Researcher: An arginine on one strand of our target, an HTH arsR-type domain-containing protein from Pseudomonadota, meets both chains of the starting antibody Fv. Numbering is sequential along each chain.

The target is: MTSDNPFDHNGIDDVIHGRLRLGIMAYLTSVNPAVFGELKDKVGATDGNLSTHLRKLEEAGYVRIEKRFVGKRPQTRVFLTEEGRAGWLAWLDRMQALMRAAE

The starting design is: VH: QVQLVQSGAEVKKPGASVKVSCKASGYDLRFHIIHWVRQAPGQGLEWMGEIPVYIGKQNYNEKFKSRVTMTRDTSTSTVYMELSSLRSEDTAVYYCARPRKDDSLLLWGQGTTVTVSS VL: DIQMTQSPSSLSASVGDRVTITCRASQGTGYGWAWYQQKPGKAPKLLIYSAYSLLTGVPSRFSGSGSGTDFTFTISSLQPEDIATYYCQQYYSLPLTFGQGTKLEIK

Folding the sequences together gives this model.
């Protein structure tokens, strides 16, 4: 349930509102799916750090991770889910409400 | 209904090029990958490559890599497959397809017949 | 590249028969395996993905099974509308590769 109080921090999606996770989600709205290495470079993360935060997004249902091979080379792809897209838009609405209230 | 709509049939001479288009009807392809698969008369299915519709690198089957170019127009949700230096064995129906959540191919275009003859 | 060997190349059966089509991959594909139905003049239609998962709307008489390199597609009770060519496909590794197809006919 969304609060009418734009200053209520409980209305902010805690999974999306992490520094790295925010960058991941923002990128995925434009590039879906994203290859792990490409995503890593764009958000400026290490392999382990990116993997940890992707797992958190996956646990929330916001991303889906698929592994395959290109020839003999492994490839990990990250997909934005329908739930993830909806969560992103809800987060954006909350940020816009907060910015309007700060004026 | 949701469809992938391809350009019409083509008749070409050996050595020419053909460019086939694939456009979504009823939804936005921006967040998808499109695969290209061909089928020669009376033959099976052969994967040619894939292209992310918005941003990303194409992956081509090595068999076609020197002759195939896949491009996109993100403003119209359209992708293209161009095959150059055509030979008679390139006579086939060319399909575009959108994958499911994996690389199984869920939504297929109607196919574009390309005939290469003297 | 992963080669897909599909058998038989053609098959004739009566309505109500159990039909079995097999594919063998040249190396392991995990569960990255699909089955397609193609009728003349039409694009292929996905029936089964992840080796055994039926796509929504596909009749329950169709099934997939297998492990390792050997995978099987079964129609438990053949219906007249099942006349088609069937293809297996692996999607574990690019390039995607297909079996050569099985043409299914009614006696």
């Amino acid at each position: 349930m969304t609060s009418d109080n734009p200053f209520d921090h409980n209305g902010i999606d805690d999974v999306i509102h992490g520094r790295l996770r925010l960058g991941i989600m923002a990128y995925l709205t434009s590039v879906n799916p994203a290859v792990f290495g490409e995503l890593k470079d764009k958000v400026g993360a290490t392999d382990g750090n990116l993997s940890t935060h992707l797992r958190k997004l996956e646990e929330a249902g916001y991303v889906r991770i698929e592994k395959r091979f290109v020839g003999k080379r492994p490839q990990t792809r990250v997909f934005l889910t329908e739930e993830g897209r909806a969560g992103w838009l809800a987060w954006l609405d909350r940020m816009q409400a907060l910015m309007r209230a700060a004026e | 209904q949701v469809q992938l709509v391809q350009s019409g049939a083509e008749v070409k001479k050996p050595g020419a090029s053909v460019k086939v288009s694939c456009k979504a009807s009823g939804y936005d392809l921006r967040f998808h990958i499109i695969h290209w698969v061909r089928q020669a008369p009376g033959q099976g299915l052969e994967w040619m490559g894939e292209i992310p519709v918005y941003i990303g690198k194409q992956n081509y089957n090595e068999k076609f890599k020197s002759r195939v170019t896949m491009t996109r127009d993100t403003s119209t949700s359209t992708v293209y497959m161009e095959l150059s230096s055509l030979r008679s064995e390139d006579t086939a129906v060319y399909y575009c397809a959108r994958p499911r959540k994996d690389d199984s191919l869920l939504l297929w275009g109607q196919g574009t017949t390309v005939t290469v003859s003297s | 590249d992963i080669q897909m060997t599909q058998s038989p190349s053609s098959l004739s059966a009566s309505v109500g028969d159990r039909v079995t089509i097999t594919c063998r991959a040249s190396q392991g594909t995990g569960y990255g395996w699909a089955w397609y139905q193609q009728k003349p003049g039409k694009a292929p239609k996905l029936l089964i993905y992840s080796a055994y998962s039926l796509l929504t709307g596909v009749p329950s008489r169709f099934s997939g099974s297998g492990s390792g390199t050997d995978f099987t597609f079964t129609i438990s009770s053949l219906q007249p509308e099942d006349i088609a060519t069937y293809y297996c496909q692996q999607y574990y590794s690019l390039p995607l590769t297909f079996g050569q197809g099985t043409k299914l006919e009614i006696k």

Modeller: That is target Arg68, which touches VH Glu50, VH Asp103 and VL Leu94. However believable, all the structures and binding effects here are computed, not measured.

Researcher: What does VL Tyr92Phe + Leu94Tyr do? In CDR-L3, Tyr92 rests against target Phe69, and Leu94 against target Arg68 and Val70. Both hydrogen-bond to the target backbone through their own.

Modeller: Predicted binding is far weaker than at the start, with no reliable pose. Losing the hydroxyl at 92 or changing the shape at 94 could disturb the backbone pairing, but their effects cannot be separated.

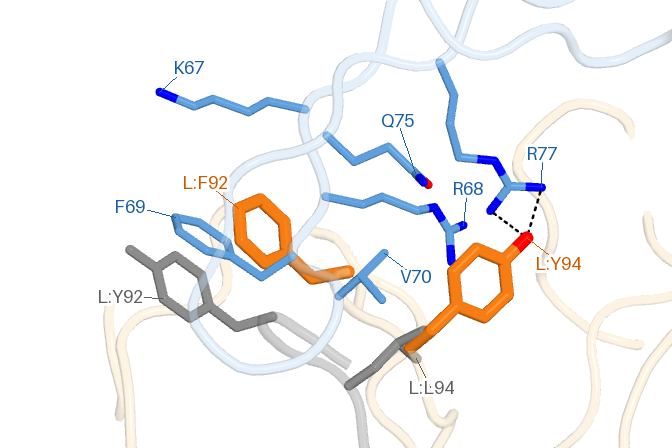
VL Tyr92Phe + Leu94Tyr near target Arg68, Phe69 and Val70, with old side chains gray, new ones orange and target residues blue. Here and below, any dashes link polar atoms that lie close in one sampled model; only those that persist from model to model count as bonds in the text.

Researcher: And VL Ser93Trp? The serine touches target Phe69 and hydrogen-bonds to the backbone of target Gly71.

Modeller: The predicted effect is strongly negative, and the binder's placement is uncertain. Tryptophan may be too large to sit so near the target backbone.

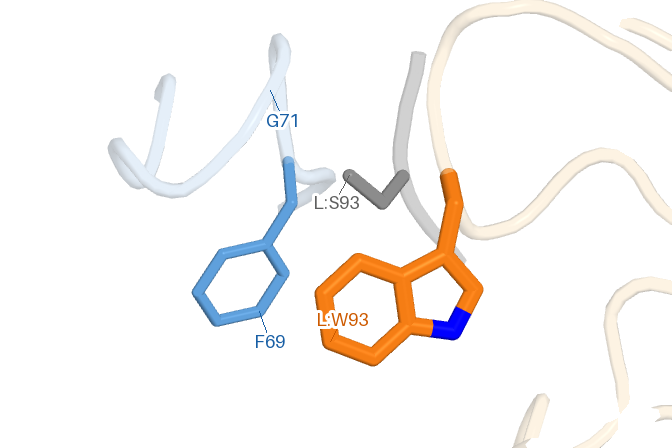
VL Ser93Trp beside target Phe69 and Gly71.

Researcher: In CDR-H3, VH Asp103 forms salt bridges with target Arg68 and Arg77. How does Asp103Asn fare?

Modeller: This candidate has much weaker predicted binding and no dependable pose. Asparagine is similar in size but neutral, which suggests the arginines need a well-placed negative partner.

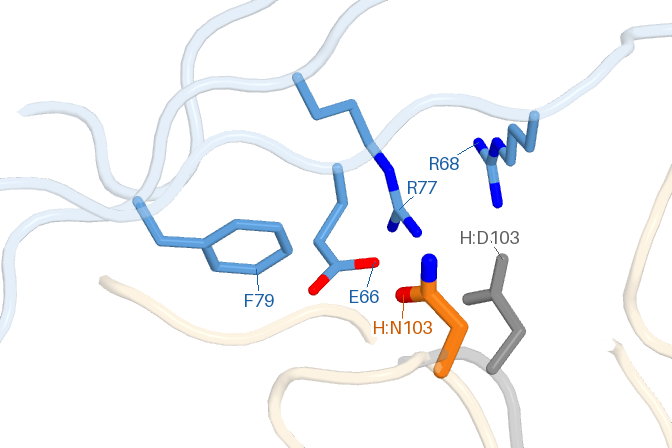
VH Asp103Asn, overlaid on the earlier pose, with target Arg68 and Arg77.

Researcher: What about VH Ile55Met + VL Ser93Leu? Ile55, in CDR-H2, lies against target Val31, while Ser93 meets target Phe69 and Gly71.

Modeller: Predicted binding is far weaker, and no trustworthy complex emerges. Crowding at VL 93 would fit the tryptophan result, though the methionine may also contribute.

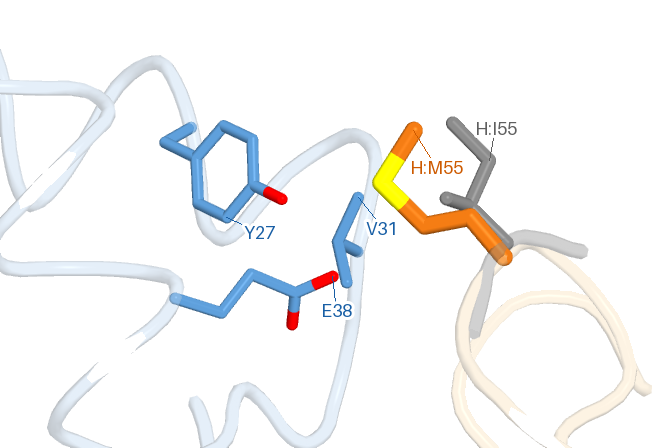
VH Ile55Met, overlaid on the earlier pose, near target Tyr27, Val31 and Glu38.

Researcher: Consider VH Phe31Gln + Gly56Arg. Phe31, in CDR-H1, contacts target Thr29, Asn32 and Arg85. Gly56, in CDR-H2, has no consistent target partner.

Modeller: The predicted effect is negative. VH Gln31 hydrogen-bonds to target Asn32, which VH Val53 now touches too, while VH Arg56 finds no lasting contact. Packing lost at 31 without enough compensation is one possible cause, and lost glycine flexibility another.

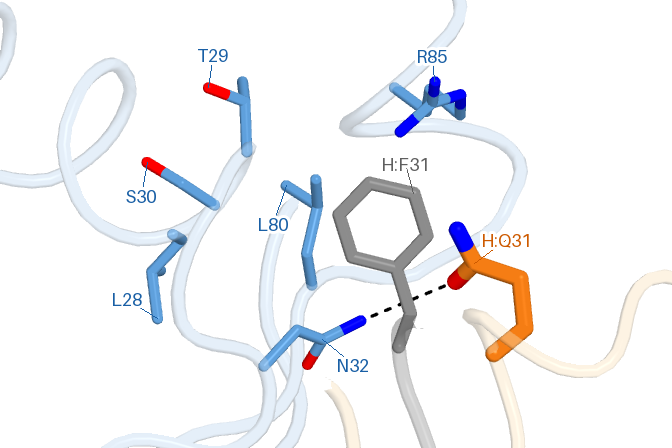
VH Phe31Gln among target Thr29, Asn32 and Arg85.

Researcher: How about VH Tyr54Thr + VL Leu94Asn? Tyr54, in CDR-H2, leans on target Ser30, and Leu94 on target Arg68 and Val70.

Modeller: Binding is predicted to be much weaker, without a settled pose. Both substitutions remove nonpolar surface, so either could be responsible.

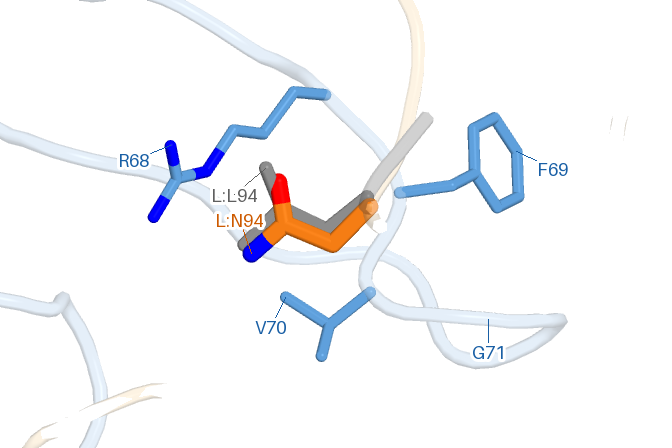
VL Leu94Asn, overlaid on the earlier pose, beside target Arg68, Phe69, Val70 and Gly71.

Researcher: What happens with VH Ile55Val alone, at the contact with target Val31?

Modeller: Predicted binding is essentially unchanged. Valine still reaches target Val31, so isoleucine's extra carbon seems dispensable. The starting sequence remains the best design so far.

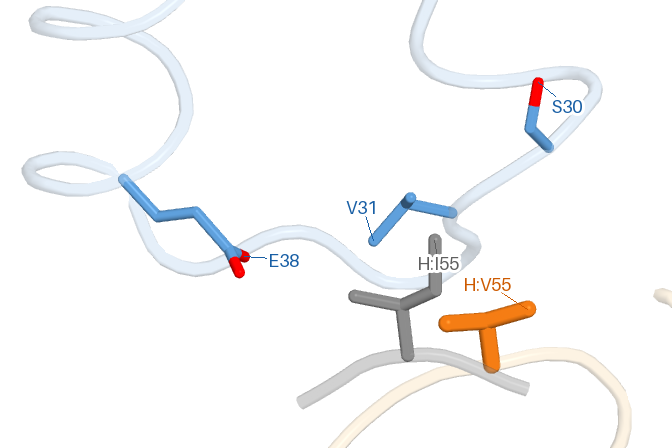
VH Ile55Val near target Ser30 and Val31.

Researcher: In CDR-H3, VH Lys101 lies against target Arg64, with a backbone hydrogen bond to it. What does Lys101Leu do?

Modeller: The predicted effect is positive, making this the best design so far. Leucine loses that bond but nestles against target Arg64, Phe79 and Thr81. This patch probably prefers a largely nonpolar side chain to another positive charge.

Elsewhere, VH Tyr27 gains a hydrogen bond to target Glu82, and VH Phe31 a backbone one to target Asn32. VL Ser93 loses its bond to target Gly71, and VH Arg100 comes near the like-charged target Arg64.

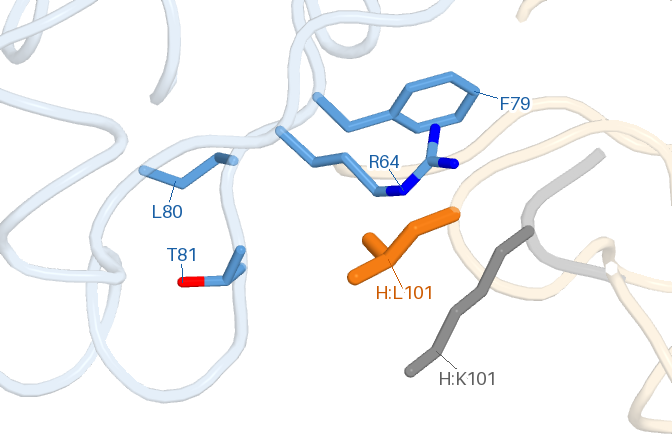
VH Lys101Leu with target Arg64, Phe79 and Thr81.

Researcher: With VH Leu101 carried forward, what about VH Asp103Ile, replacing the partner of target Arg68 and Arg77?

Modeller: Predicted binding becomes far weaker, and the complex is poorly defined. Isoleucine cannot form salt bridges, which again points to their importance.

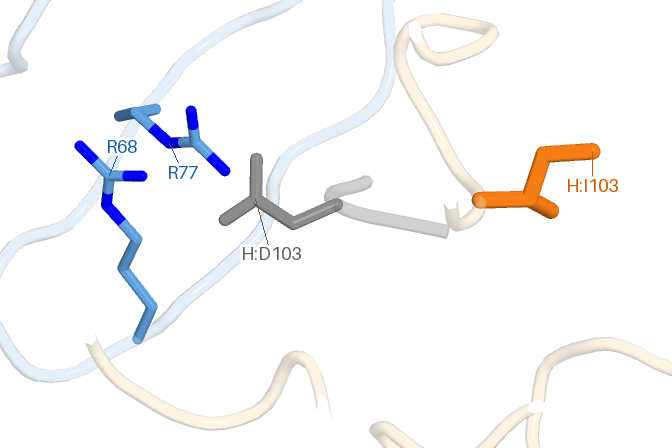
VH Asp103Ile, overlaid on the earlier pose, beside target Arg68 and Arg77.

Researcher: And VH His32Asp? This CDR-H1 histidine only grazes target Asn32.

Modeller: It has a large negative predicted effect. Aspartate also just brushes Asn32, but VH Leu101 loses target Phe79 and VH Tyr27 loses target Glu82. Meanwhile VL Ser93 regains its bond to target Gly71, and VH Arg100 leaves target Arg64. The local contact does not explain the result, though the histidine may support the surrounding loops.

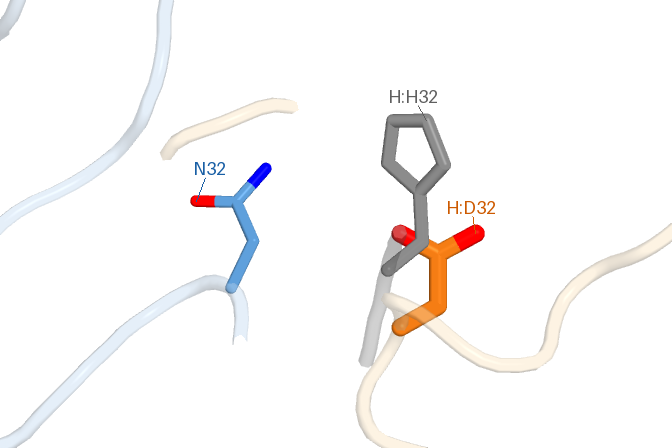
VH His32Asp next to target Asn32.

Researcher: How does VL Leu94Gly fare? The leucine sits against target Arg68 and Val70, and its backbone pairs with target Phe69 and Gly71.

Modeller: The predicted effect is strongly negative, with no clear binding arrangement. Glycine could in principle keep the backbone bonds, so leucine's side chain probably matters too, by supplying packing or steadying the loop.

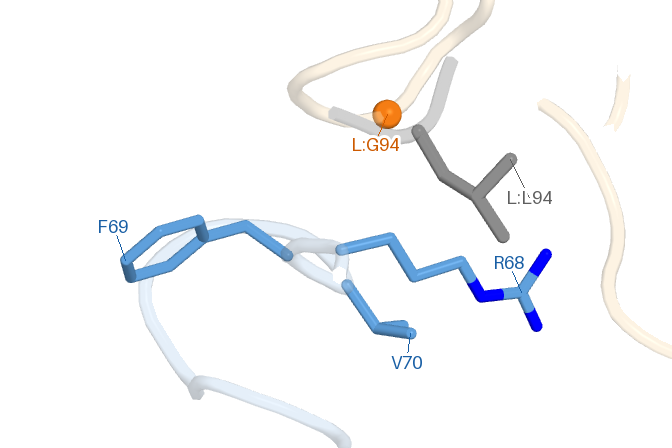
VL Leu94Gly, overlaid on the earlier pose, beside target Arg68, Phe69 and Val70.

Researcher: What comes of VH Ile33Leu + VL Tyr92Lys? Ile33, in CDR-H1, touches target Pro33. Tyr92 lies against target Phe69 and pairs with its backbone.

Modeller: Predicted binding is far stronger, and this candidate becomes the best design so far. Both new residues keep those contacts. VL Ser93 recovers its bond to target Gly71, while VH Tyr27 loses its bond to target Glu82. Leucine may fit the proline better, and lysine's aliphatic stem may stand in for the ring. Still, the contacts hardly explain so large a gain, and neither substitution can be credited alone.

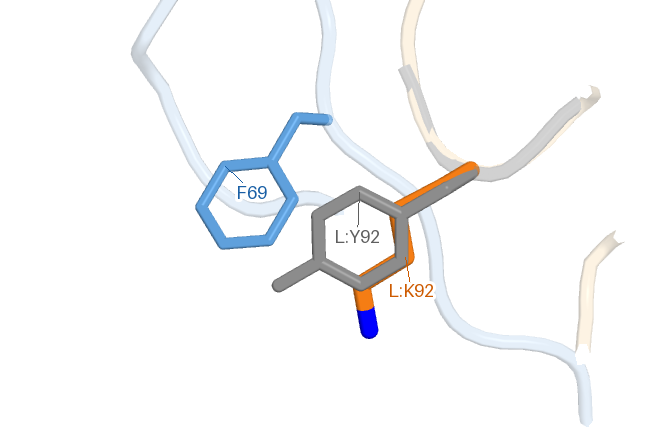
VL Tyr92Lys beside target Phe69.

Researcher: Keeping both, what about VH Phe31Ser + Leu101Tyr? Phe31 now touches target Thr29, Leu80 and Arg85, with a backbone bond to target Asn32. Leu101 covers target Arg64, Phe79 and Thr81.

Modeller: Predicted binding stays about level, so neither substitution is kept. VH Tyr101 retains leucine's partners and hydrogen-bonds to the backbone of target Glu82, while VH Ser31 only skims target Asn32, Pro33 and Phe79. VH Arg30 gains a salt bridge to target Glu82, VH His32 settles against target Asn32 and pairs with its backbone, and VH Tyr54 leaves target Ser30. The gains and losses may simply cancel.

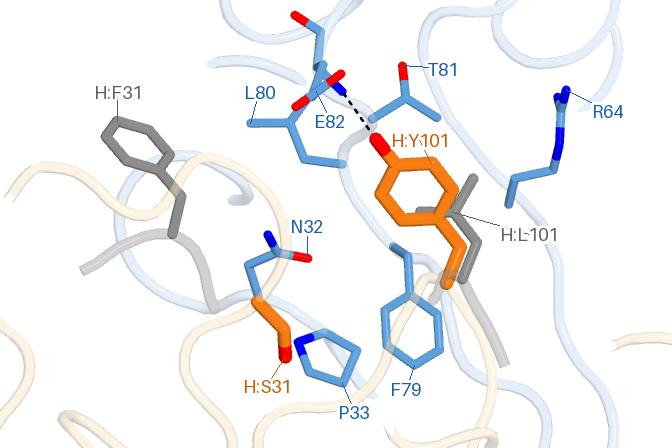
VH Phe31Ser + Leu101Tyr with target Asn32, Pro33, Arg64, Phe79, Thr81 and Glu82.

Researcher: What does VH Asp103Glu do? The aspartate still bridges target Arg68 and Arg77, and sits near the like-charged target Glu66.

Modeller: Binding is predicted to be far weaker, and the pose is unreliable. Glutamate keeps the charge but is one carbon longer, so it may miss the arginines or press toward target Glu66.

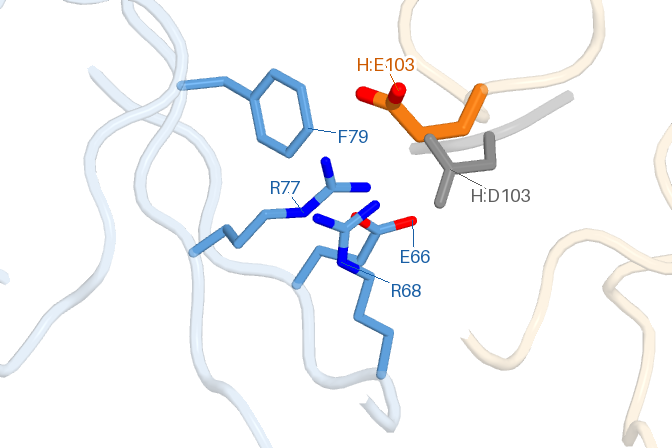
VH Asp103Glu among target Glu66, Arg68 and Arg77.

Researcher: And VH Asp103Tyr, at those same salt bridges?

Modeller: A large negative effect is predicted, with no convincing placement. Tyrosine is bulky and neutral. Together with asparagine, isoleucine and glutamate, it suggests this position needs both aspartate's charge and its short reach.

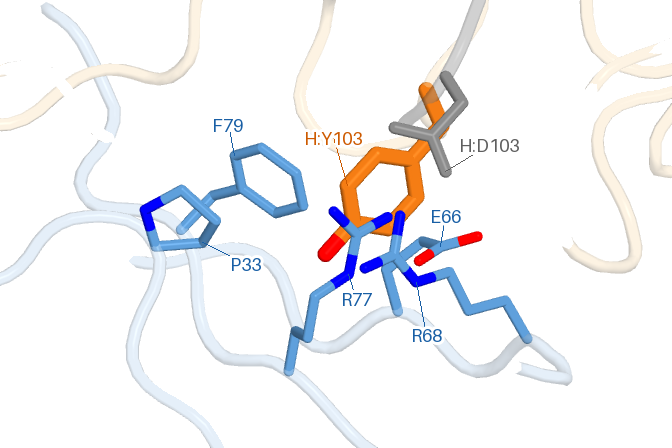
VH Asp103Tyr, overlaid on the earlier pose, near target Glu66, Arg68, Arg77 and Phe79.

Researcher: Which design is best overall?

Modeller: It carries VH Ile33Leu + VH Lys101Leu + VL Tyr92Lys, with a confidently modelled interface and far stronger predicted binding than the start.

Its sequence is: VH: QVQLVQSGAEVKKPGASVKVSCKASGYDLRFHLIHWVRQAPGQGLEWMGEIPVYIGKQNYNEKFKSRVTMTRDTSTSTVYMELSSLRSEDTAVYYCARPRLDDSLLLWGQGTTVTVSS VL: DIQMTQSPSSLSASVGDRVTITCRASQGTGYGWAWYQQKPGKAPKLLIYSAYSLLTGVPSRFSGSGSGTDFTFTISSLQPEDIATYYCQQYKSLPLTFGQGTKLEIK

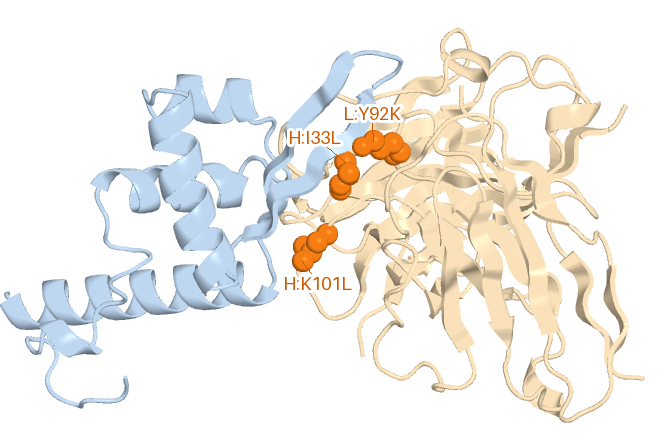
The whole final complex, with the target pale blue, the binder pale orange and side chains that differ from the start as orange spheres.

Researcher: So what does this target want from a binder?

Modeller: The predictions favor aspartate at VH 103 facing target Arg68 and Arg77, with VH Glu50 also meeting Arg68. They favor CDR-L3 hydrogen-bonded to the backbone of target Phe69 and Gly71, with a small serine at VL 93 and leucine at VL 94. At VH 101, a sizeable uncharged side chain such as leucine suits target Arg64, Phe79 and Thr81. VH Leu33 and VL Lys92 are favored as a pair. VH Phe31, VH Tyr54 and isoleucine or valine at VH 55 supply packing along target Thr29 to Val31.

The predictions argue against replacing VH Asp103, even with glutamate, and against bulk at VL 93, glycine at VL 94, aspartate at VH 32 and lysine at VH 101.